Fitting a nanobody to a FeoA-like domain

The chemical problem at this site was a mixed surface: exposed aromatic and aliphatic side chains lay among lysines, arginines and the edges of strands. A binder had to cover the greasy parts while accommodating the polar groups beside them. The target was a ferrous iron transporter FeoA-like domain-containing protein from Bacillaceae.

Target sequence: MDLHAVQLGEKVKVKDLQQVDALLMKRLNAFGVKEGCQVCMIQKGWFSGACIMECQGQKIGLRKKDLMNIKVEQL

Starting nanobody: QVQLQESGGGLVQAGDSLRLSCAASGRTFSINIYGWFRQAPGKEREFVAGIRVSDGSTHYADFVKGRFTISRDNVKNTVYLQMNSLKPEDTAVYYCAAGRETYVDGYYDYELYWGQGTQVTVSS

The two are predicted to dock like this:
């Protein structure tokens, strides 16, 4: 499944990043997010339309379209 | 640290109005957005309304259109949600939120703070 299908507060593991574009990959690398990382969704659709993911205490803003390209699996 | 305290919730009948207040205190100098969210039983928390500190611009979720108004007292660091024409489906815990939103390299970054919530119950 992708990150778009994850319920708020549900903890999941990053499975596959092969479909992310260069901009998203640069962002994930800056925050140290890679395959195997445990993440959860904090908010879908904030003030500017951004979605917020948490990984290891870091809150990371994502574009709504990015959620469909981050593949995850249940813990 | 930023502390947010909501007030003004309660039990009302359909068609009634309520005004929610949110007092912000602490290190508020970096806060540039305020908003209201709500969470009904068994549902995900959802955006209701937001206001930008710099220019007072507002944004509303589609379900709000015409019924709720967000406003801010620039002096008091207090944000309001005026809720008119309330419906039973508006029943939820309402949360005040504050944040620092910054734009970096095509992305928005957020530092978020949440209030404890105030219950709004609308009976038919």
């Amino acid at each position: 499944m992708d990150l778009h299908a994850v319920q708020l507060g549900e903890k999941v593991k990053v499975k596959d990043l092969q479909q992310v574009d260069a901009l998203l990959m640069k962002r994930l690398n800056a925050f140290g997010v890679k395959e195997g990382c445990q993440v959860c969704m904090i908010q879908k659709g904030w003030f500017s339309g951004a979605c917020i993911m948490e990984c290891q205490g870091q809150k990371i803003g994502l574009r709504k379209k990015d959620l469909m390209n981050i593949k995850v699996e249940q813990l | 640290q930023v502390q947010l305290q909501e007030s003004g919730g309660g039990l009302v009948q359909a068609g009634d109005s309520l005004r929610l207040s949110c007092a912000a205190s602490g290190r508020t100098f970096s806060i540039n957005i305020y908003g209201w969210f709500r969470q009904a039983p068994g549902k995900e928390r959802e955006f209701v309304a937001g206001i930008r500190v710099s220019d007072g611009s507002t944004h509303y979720a589609d379900f709000v259109k015409g019924r709720f108004t967000i406003s801010r007292d620039n002096v008091k660091n207090t944000v309001y949600l005026q809720m008119n024409s309330l419906k039973p489906e508006d029943t939820a815990v309402y949360y005040c939120a504050a944040g620092r939103e910054t734009y970096v390299d095509g992305y928005y970054d957020y530092e978020l703070y949440w209030g404890q919530g105030t219950q709004v119950t609308v009976s038919s």

All structures and binding outcomes here were computed, and none was measured. Residues are numbered sequentially along each chain, without an antibody numbering scheme. Every change was made in the binder, on the baseline, meaning the best design up to that point.

Step 1. What happened to predicted binding with R52Q+E101S+Y107W was that it fell sharply. In the baseline binder, R52 in CDR2 lay against target F47, and E101 in CDR3 hydrogen-bonded to target S48. Y107, also in CDR3, touched target L23, L24, R27 and L62 and hydrogen-bonded to R63 and D66. The variant could not be placed reliably, and no single change could be blamed.

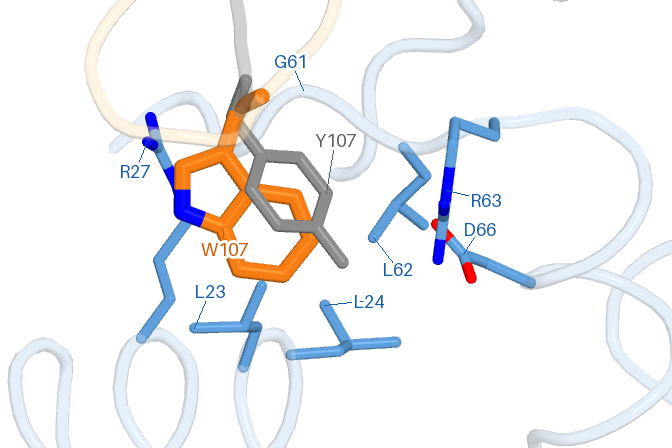
Y107W near target L23, L24, R27, R63 and D66, with the old side chain gray, the new one orange and target residues blue. Only one of the repeated predictions is pictured each time, with dashes for its possible hydrogen bonds; the text counts only contacts that most of the models share.

Step 2. There was reason to expect that R52E+Y107N+Y108F made binding far weaker. These changes reversed the charge beside target F47, removed the ring at binder 107 and took the hydroxyl from Y108, which had rested on target S48. No dependable pose emerged to tell their effects apart.

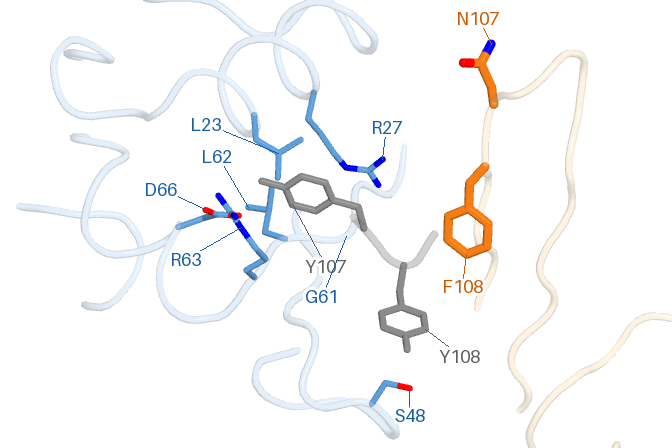
Y107N and Y108F, laid onto the baseline pose, near target R27, S48, R63 and D66.

Step 3. R52Y may have rendered the binder much less potent than the baseline, according to the prediction. A tyrosine could in principle stack on target F47, yet this one change left the binding mode uncertain. Arginine's flexibility or charge may have mattered.

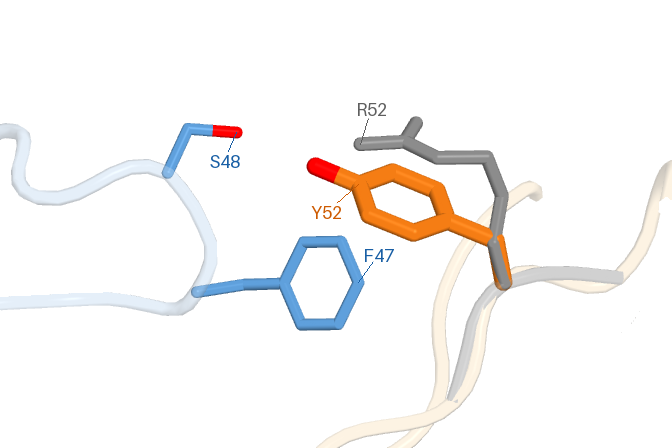
R52Y, laid onto the baseline pose, beside target F47 and S48.

Step 4. With Y107W alone, predicted binding went down. Tryptophan is bulkier and lacks tyrosine's hydroxyl, so it may have fitted poorly between the target's L23–R27 stretch and its R63 and D66. The model gave no trustworthy placement to confirm this.

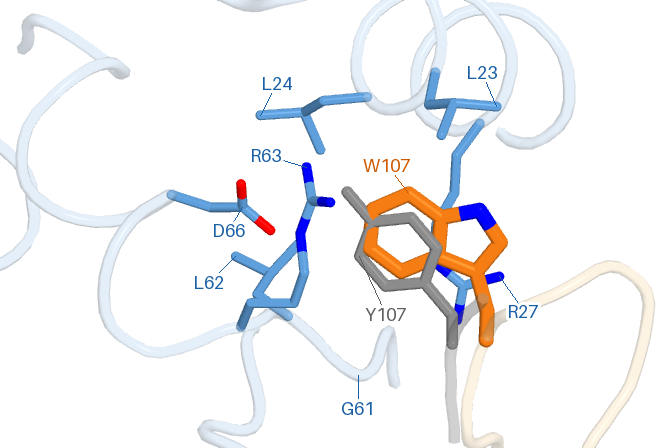
Y107W near target L23, L24, R27, L62, R63 and D66.

Step 5. I33E+G50D+L112I was expected to weaken binding greatly. Binder I33 in CDR1 had covered target W46 and F47, G50 in CDR2 had grazed target F47, and L112 in CDR3 had met target W46 and I52. The variant found no convincing pose. Two carboxylates beside aromatic rings were a plausible cause, since burying charge is costly.

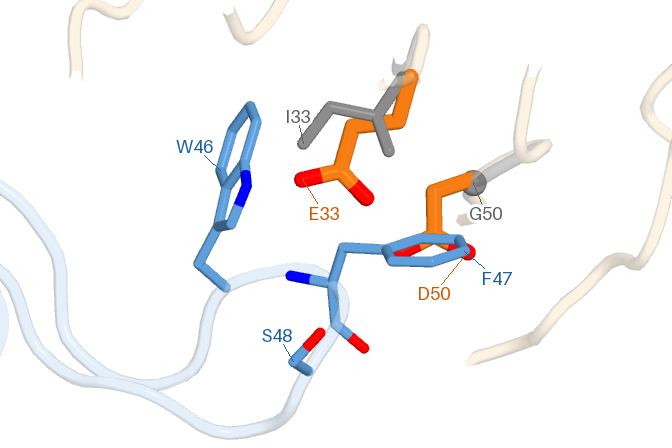
I33E and G50D, laid onto the baseline pose, near target W46, F47 and S48.

Step 6. I33E+D109K+L112P may have left the binder far less potent in the model, which could not settle on a complex. Besides placing an acid by target W46 and F47, it removed the acid that had paired binder 109 with target R27. Proline also constrained the backbone near target I52. Any of these could have hurt.

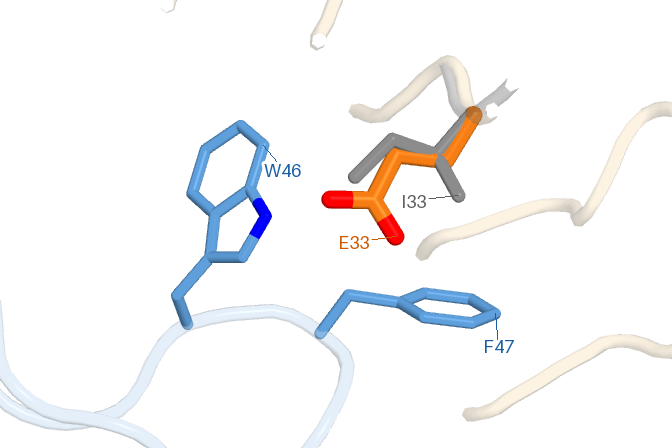
I33E, laid onto the baseline pose, beside target W46 and F47.

Step 7. What happened to computed binding with E101T+Y107L+Y110L was a steep drop. The binder gave up the glutamate that bonded to target S48 and two CDR3 rings, including Y110, which had lain across target W46, A50 and I52. The resulting pose was too uncertain to interpret.

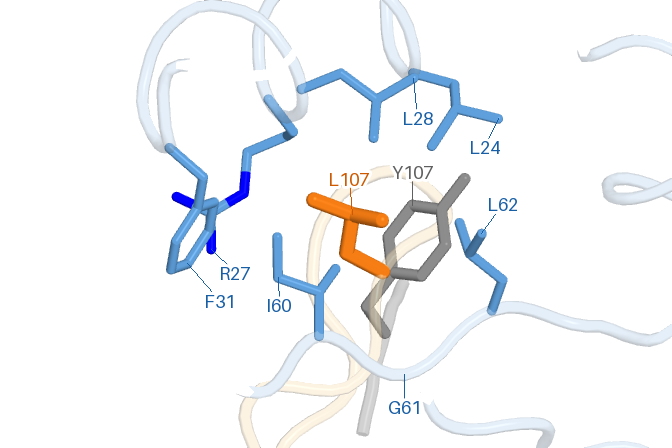
Y107L near target L24, R27, L28, F31 and I60.

Step 8. There was reason to expect that Y107L alone made binding far stronger, and it became the baseline. The leucine gave up tyrosine's hydrogen bonds to target R63 and D66 and nestled among target L24, R27, L28, F31 and I60. A compact aliphatic group apparently suited this largely hydrophobic patch better than either large ring. Binder V104 and D105 picked up target R27 and L23, while the salt bridges from binder E44 to target K44 and binder D109 to target R27 disappeared. In hindsight, step 7 pointed to E101T, Y110L or both.

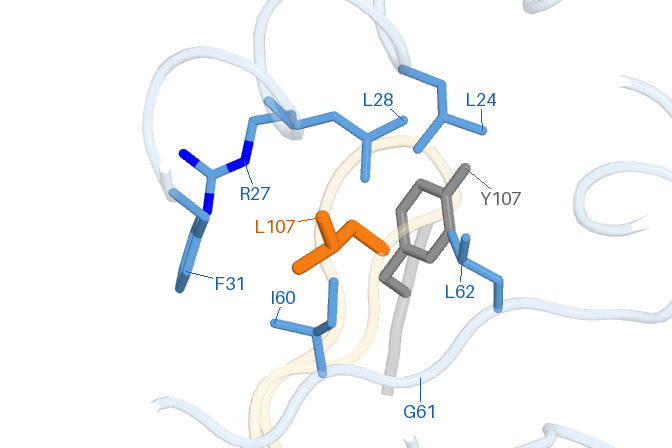
Y107L among target L24, R27, L28, F31, I60 and L62.

Step 9. R52N+V104F+Y110L may have rendered the binder much less potent than the new baseline, and no reliable complex was predicted. Binder R52 had touched target F47, and V104 target R27. Y110 had spanned target W46, I52 and K59 through G61, with a backbone hydrogen bond to K59. Leucine may have been too small for that span, though it was not tested alone.

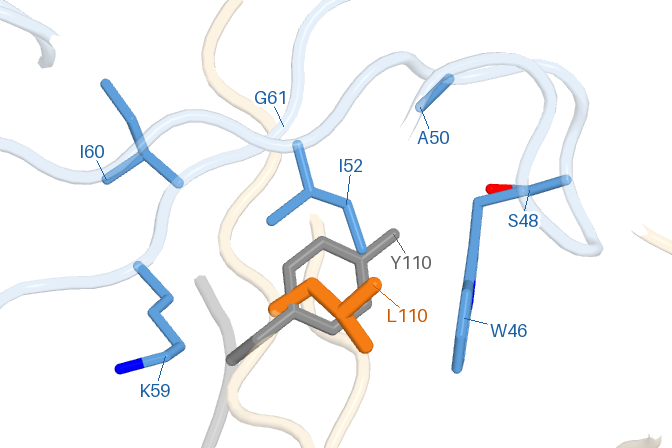
Y110L, laid onto the baseline pose, near target W46, I52, K59, I60 and G61.

Step 10. Predicted binding went far down with V104T+L107Y+L112I. The tyrosine returned to target R63 and D66, abandoning L28, F31 and I60, and both old salt bridges came back. Binder T104 had no lasting contact, and I112 kept target I52 but lost W46 and K59. Taken with step 8, this suggested that those polar bonds were worth less than filling the hydrophobic patch.

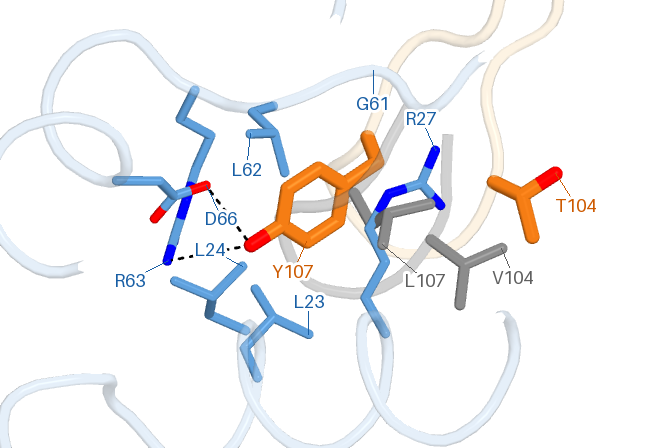
L107Y and V104T with target L23, L24, R27, L62, R63 and D66.

Step 11. R52Y, on this baseline, was expected to make binding far weaker. The tyrosine did not keep arginine's contact with target F47, and the binder's own framework F47 lost target G45 and W46. Binder E44 regained target K44 and D105 reached target R27, but the framework seemed to sit less well.

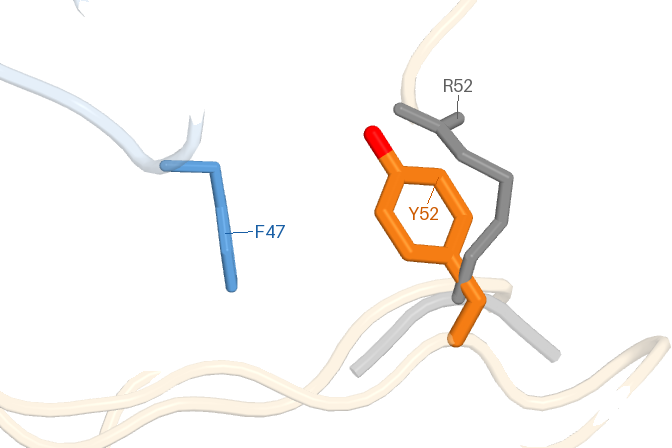
R52Y beside target F47.

Step 12. I33V+D105G+Y110T may have made the binder much less potent, going by the model. All three side chains shrank, where binder I33 had covered target W46 and F47, D105 had touched target L23, and Y110 had bridged target W46 and the K59 strand. Lost packing was a reasonable guess, but there was no firm pose to check.

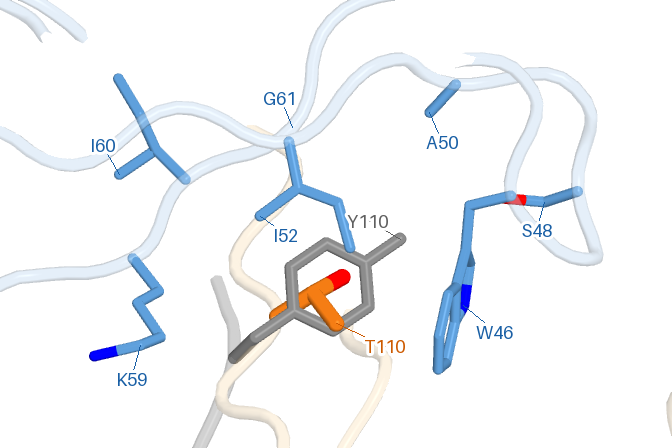
Y110T, laid onto the baseline pose, near target W46, I52, K59 and I60.

Step 13. What happened to predicted binding with T58F+D105K+D109T was that it rose greatly, giving a new baseline. Binder K105 lay on target F31, whereas D105 had touched L23. Binder T109 kept that position's contact with F31, and V104 moved there from target R27. Binder F58 in CDR2 only brushed target F47, as threonine had, and the salt bridge from binder E44 to target K44 returned. Lysine's methylenes and threonine's methyl probably suited the F31 ring better than two carboxylates, although no change was isolated.

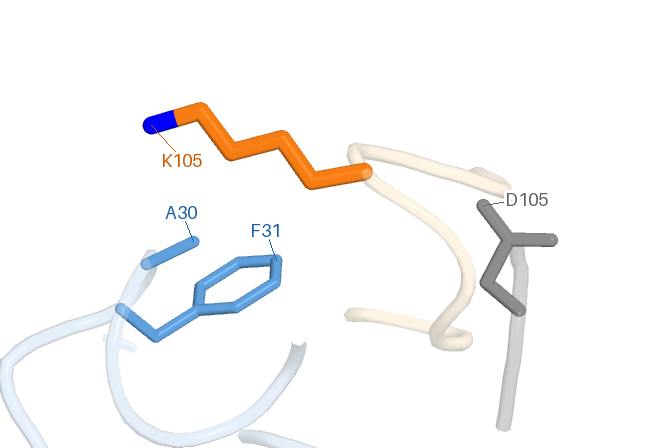
D105K beside target A30 and F31, with the old binder laid onto the new pose.

Step 14. There was reason to expect that F58I+V104L+T109D made binding much weaker. Binder L104 still met target F31, but D109 only skimmed it and target Q58 through I60. Binder I58 made no persistent contact, and I33 lost target W46. The result was consistent with an acid being unwelcome beside F31, without proving it.

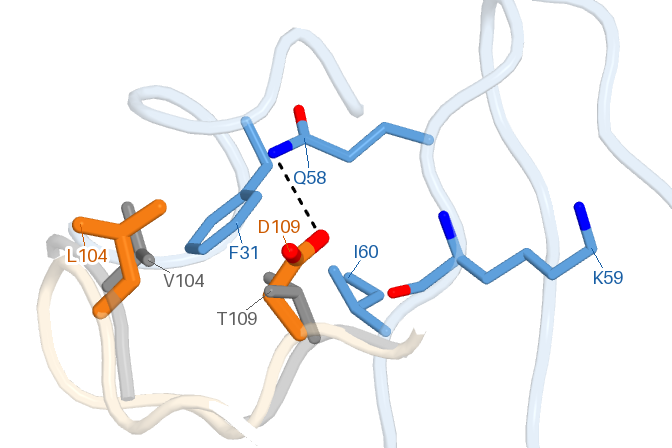
T109D and V104L near target F31, Q58, K59 and I60.

Step 15. F58T+Y108W+L112I may have rendered the binder more potent, as modelled, and it was carried forward. The restored T58 had no steady hold on the target. Binder W108 kept tyrosine's backbone hydrogen bond to target G61, and I112 kept leucine's contacts with target W46, I52 and K59. Around target W46, binder E101 gained a hydrogen bond while I33, F47 and A97 lost contact, and binder F37 reached target F47. These shifts did not clearly explain the gain.

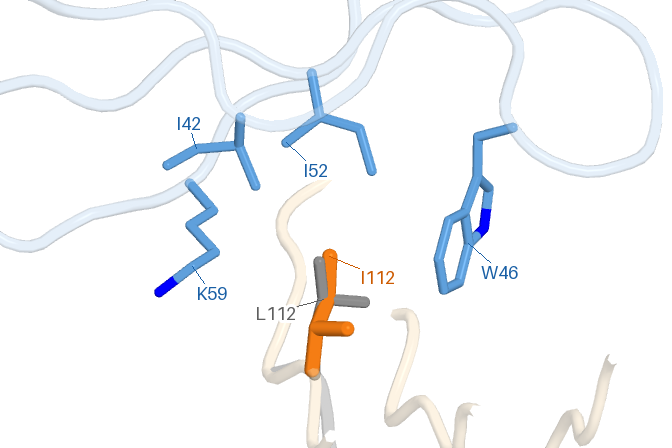
L112I among target I42, W46, I52 and K59.

Step 16. With G50Y, computed binding went down, so the glycine stayed. The new ring did lie on target F47, and binder A97 and W114 reached target W46. However, binder E44 lost its contacts with target L8 and its salt bridge to target K44. The added bulk may have tilted the framework away.

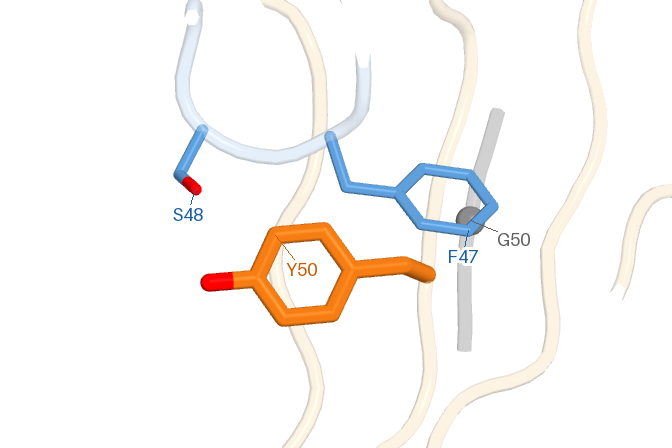
G50Y beside target F47 and S48.

Step 17. Y34R was expected to make binding neither stronger nor weaker, and the baseline was kept. Both side chains at this CDR1 position only grazed target F47, which probably explained the tolerance.

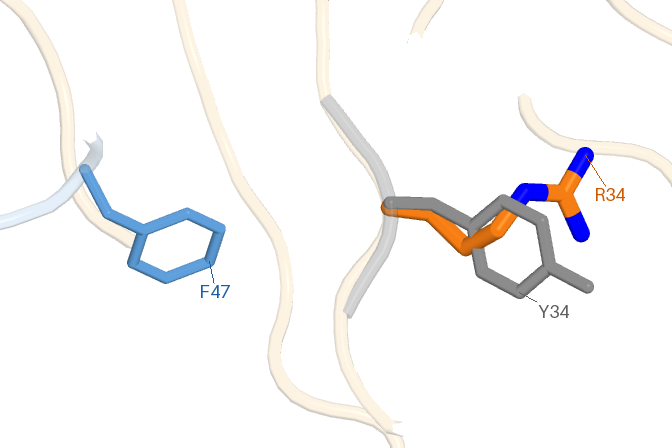
Y34R near target F47.

The best design overall came from step 15. It differed from the start by D105K+Y107L+Y108W+D109T+L112I, all in CDR3, and was predicted to bind far better, with a confidently modelled interface.

Final nanobody: QVQLQESGGGLVQAGDSLRLSCAASGRTFSINIYGWFRQAPGKEREFVAGIRVSDGSTHYADFVKGRFTISRDNVKNTVYLQMNSLKPEDTAVYYCAAGRETYVKGLWTYEIYWGQGTQVTVSS

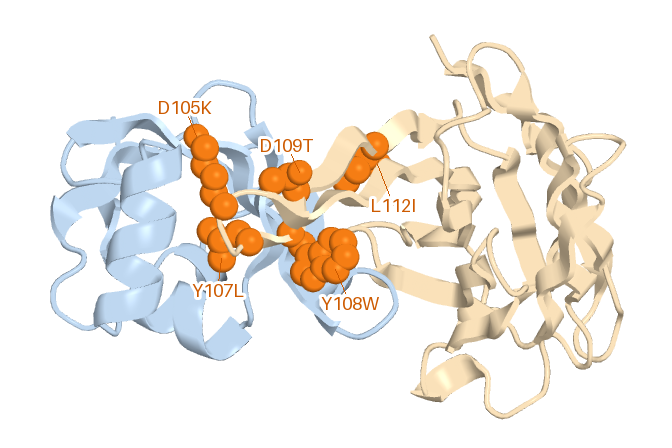
The whole final complex, with the target pale blue, the binder pale orange and side chains that differ from the start as orange spheres.

For this target, the predictions favored a CDR3 that covered the hydrophobic surface around target F31 and I60. The clearest preference was leucine at binder 107, with V104, K105 and T109 also presenting nonpolar atoms to F31. Binder Y110 and an aliphatic residue at 112 covered target W46, I52 and K59, while the backbones of binder 108 and 110 bonded to target G61 and K59. Binder I33, F37 and F47 gathered around target F47, and binder E44 and R45 supplied polar anchors at target L8, I42, Q43 and K44.

On single-change evidence, the predictions disfavored large aromatics at binder 107 and tyrosine in place of R52 or G50. On the weaker evidence of combined changes, they also argued against acids at binder 33, 50, 105 and 109, and against shrinking Y110.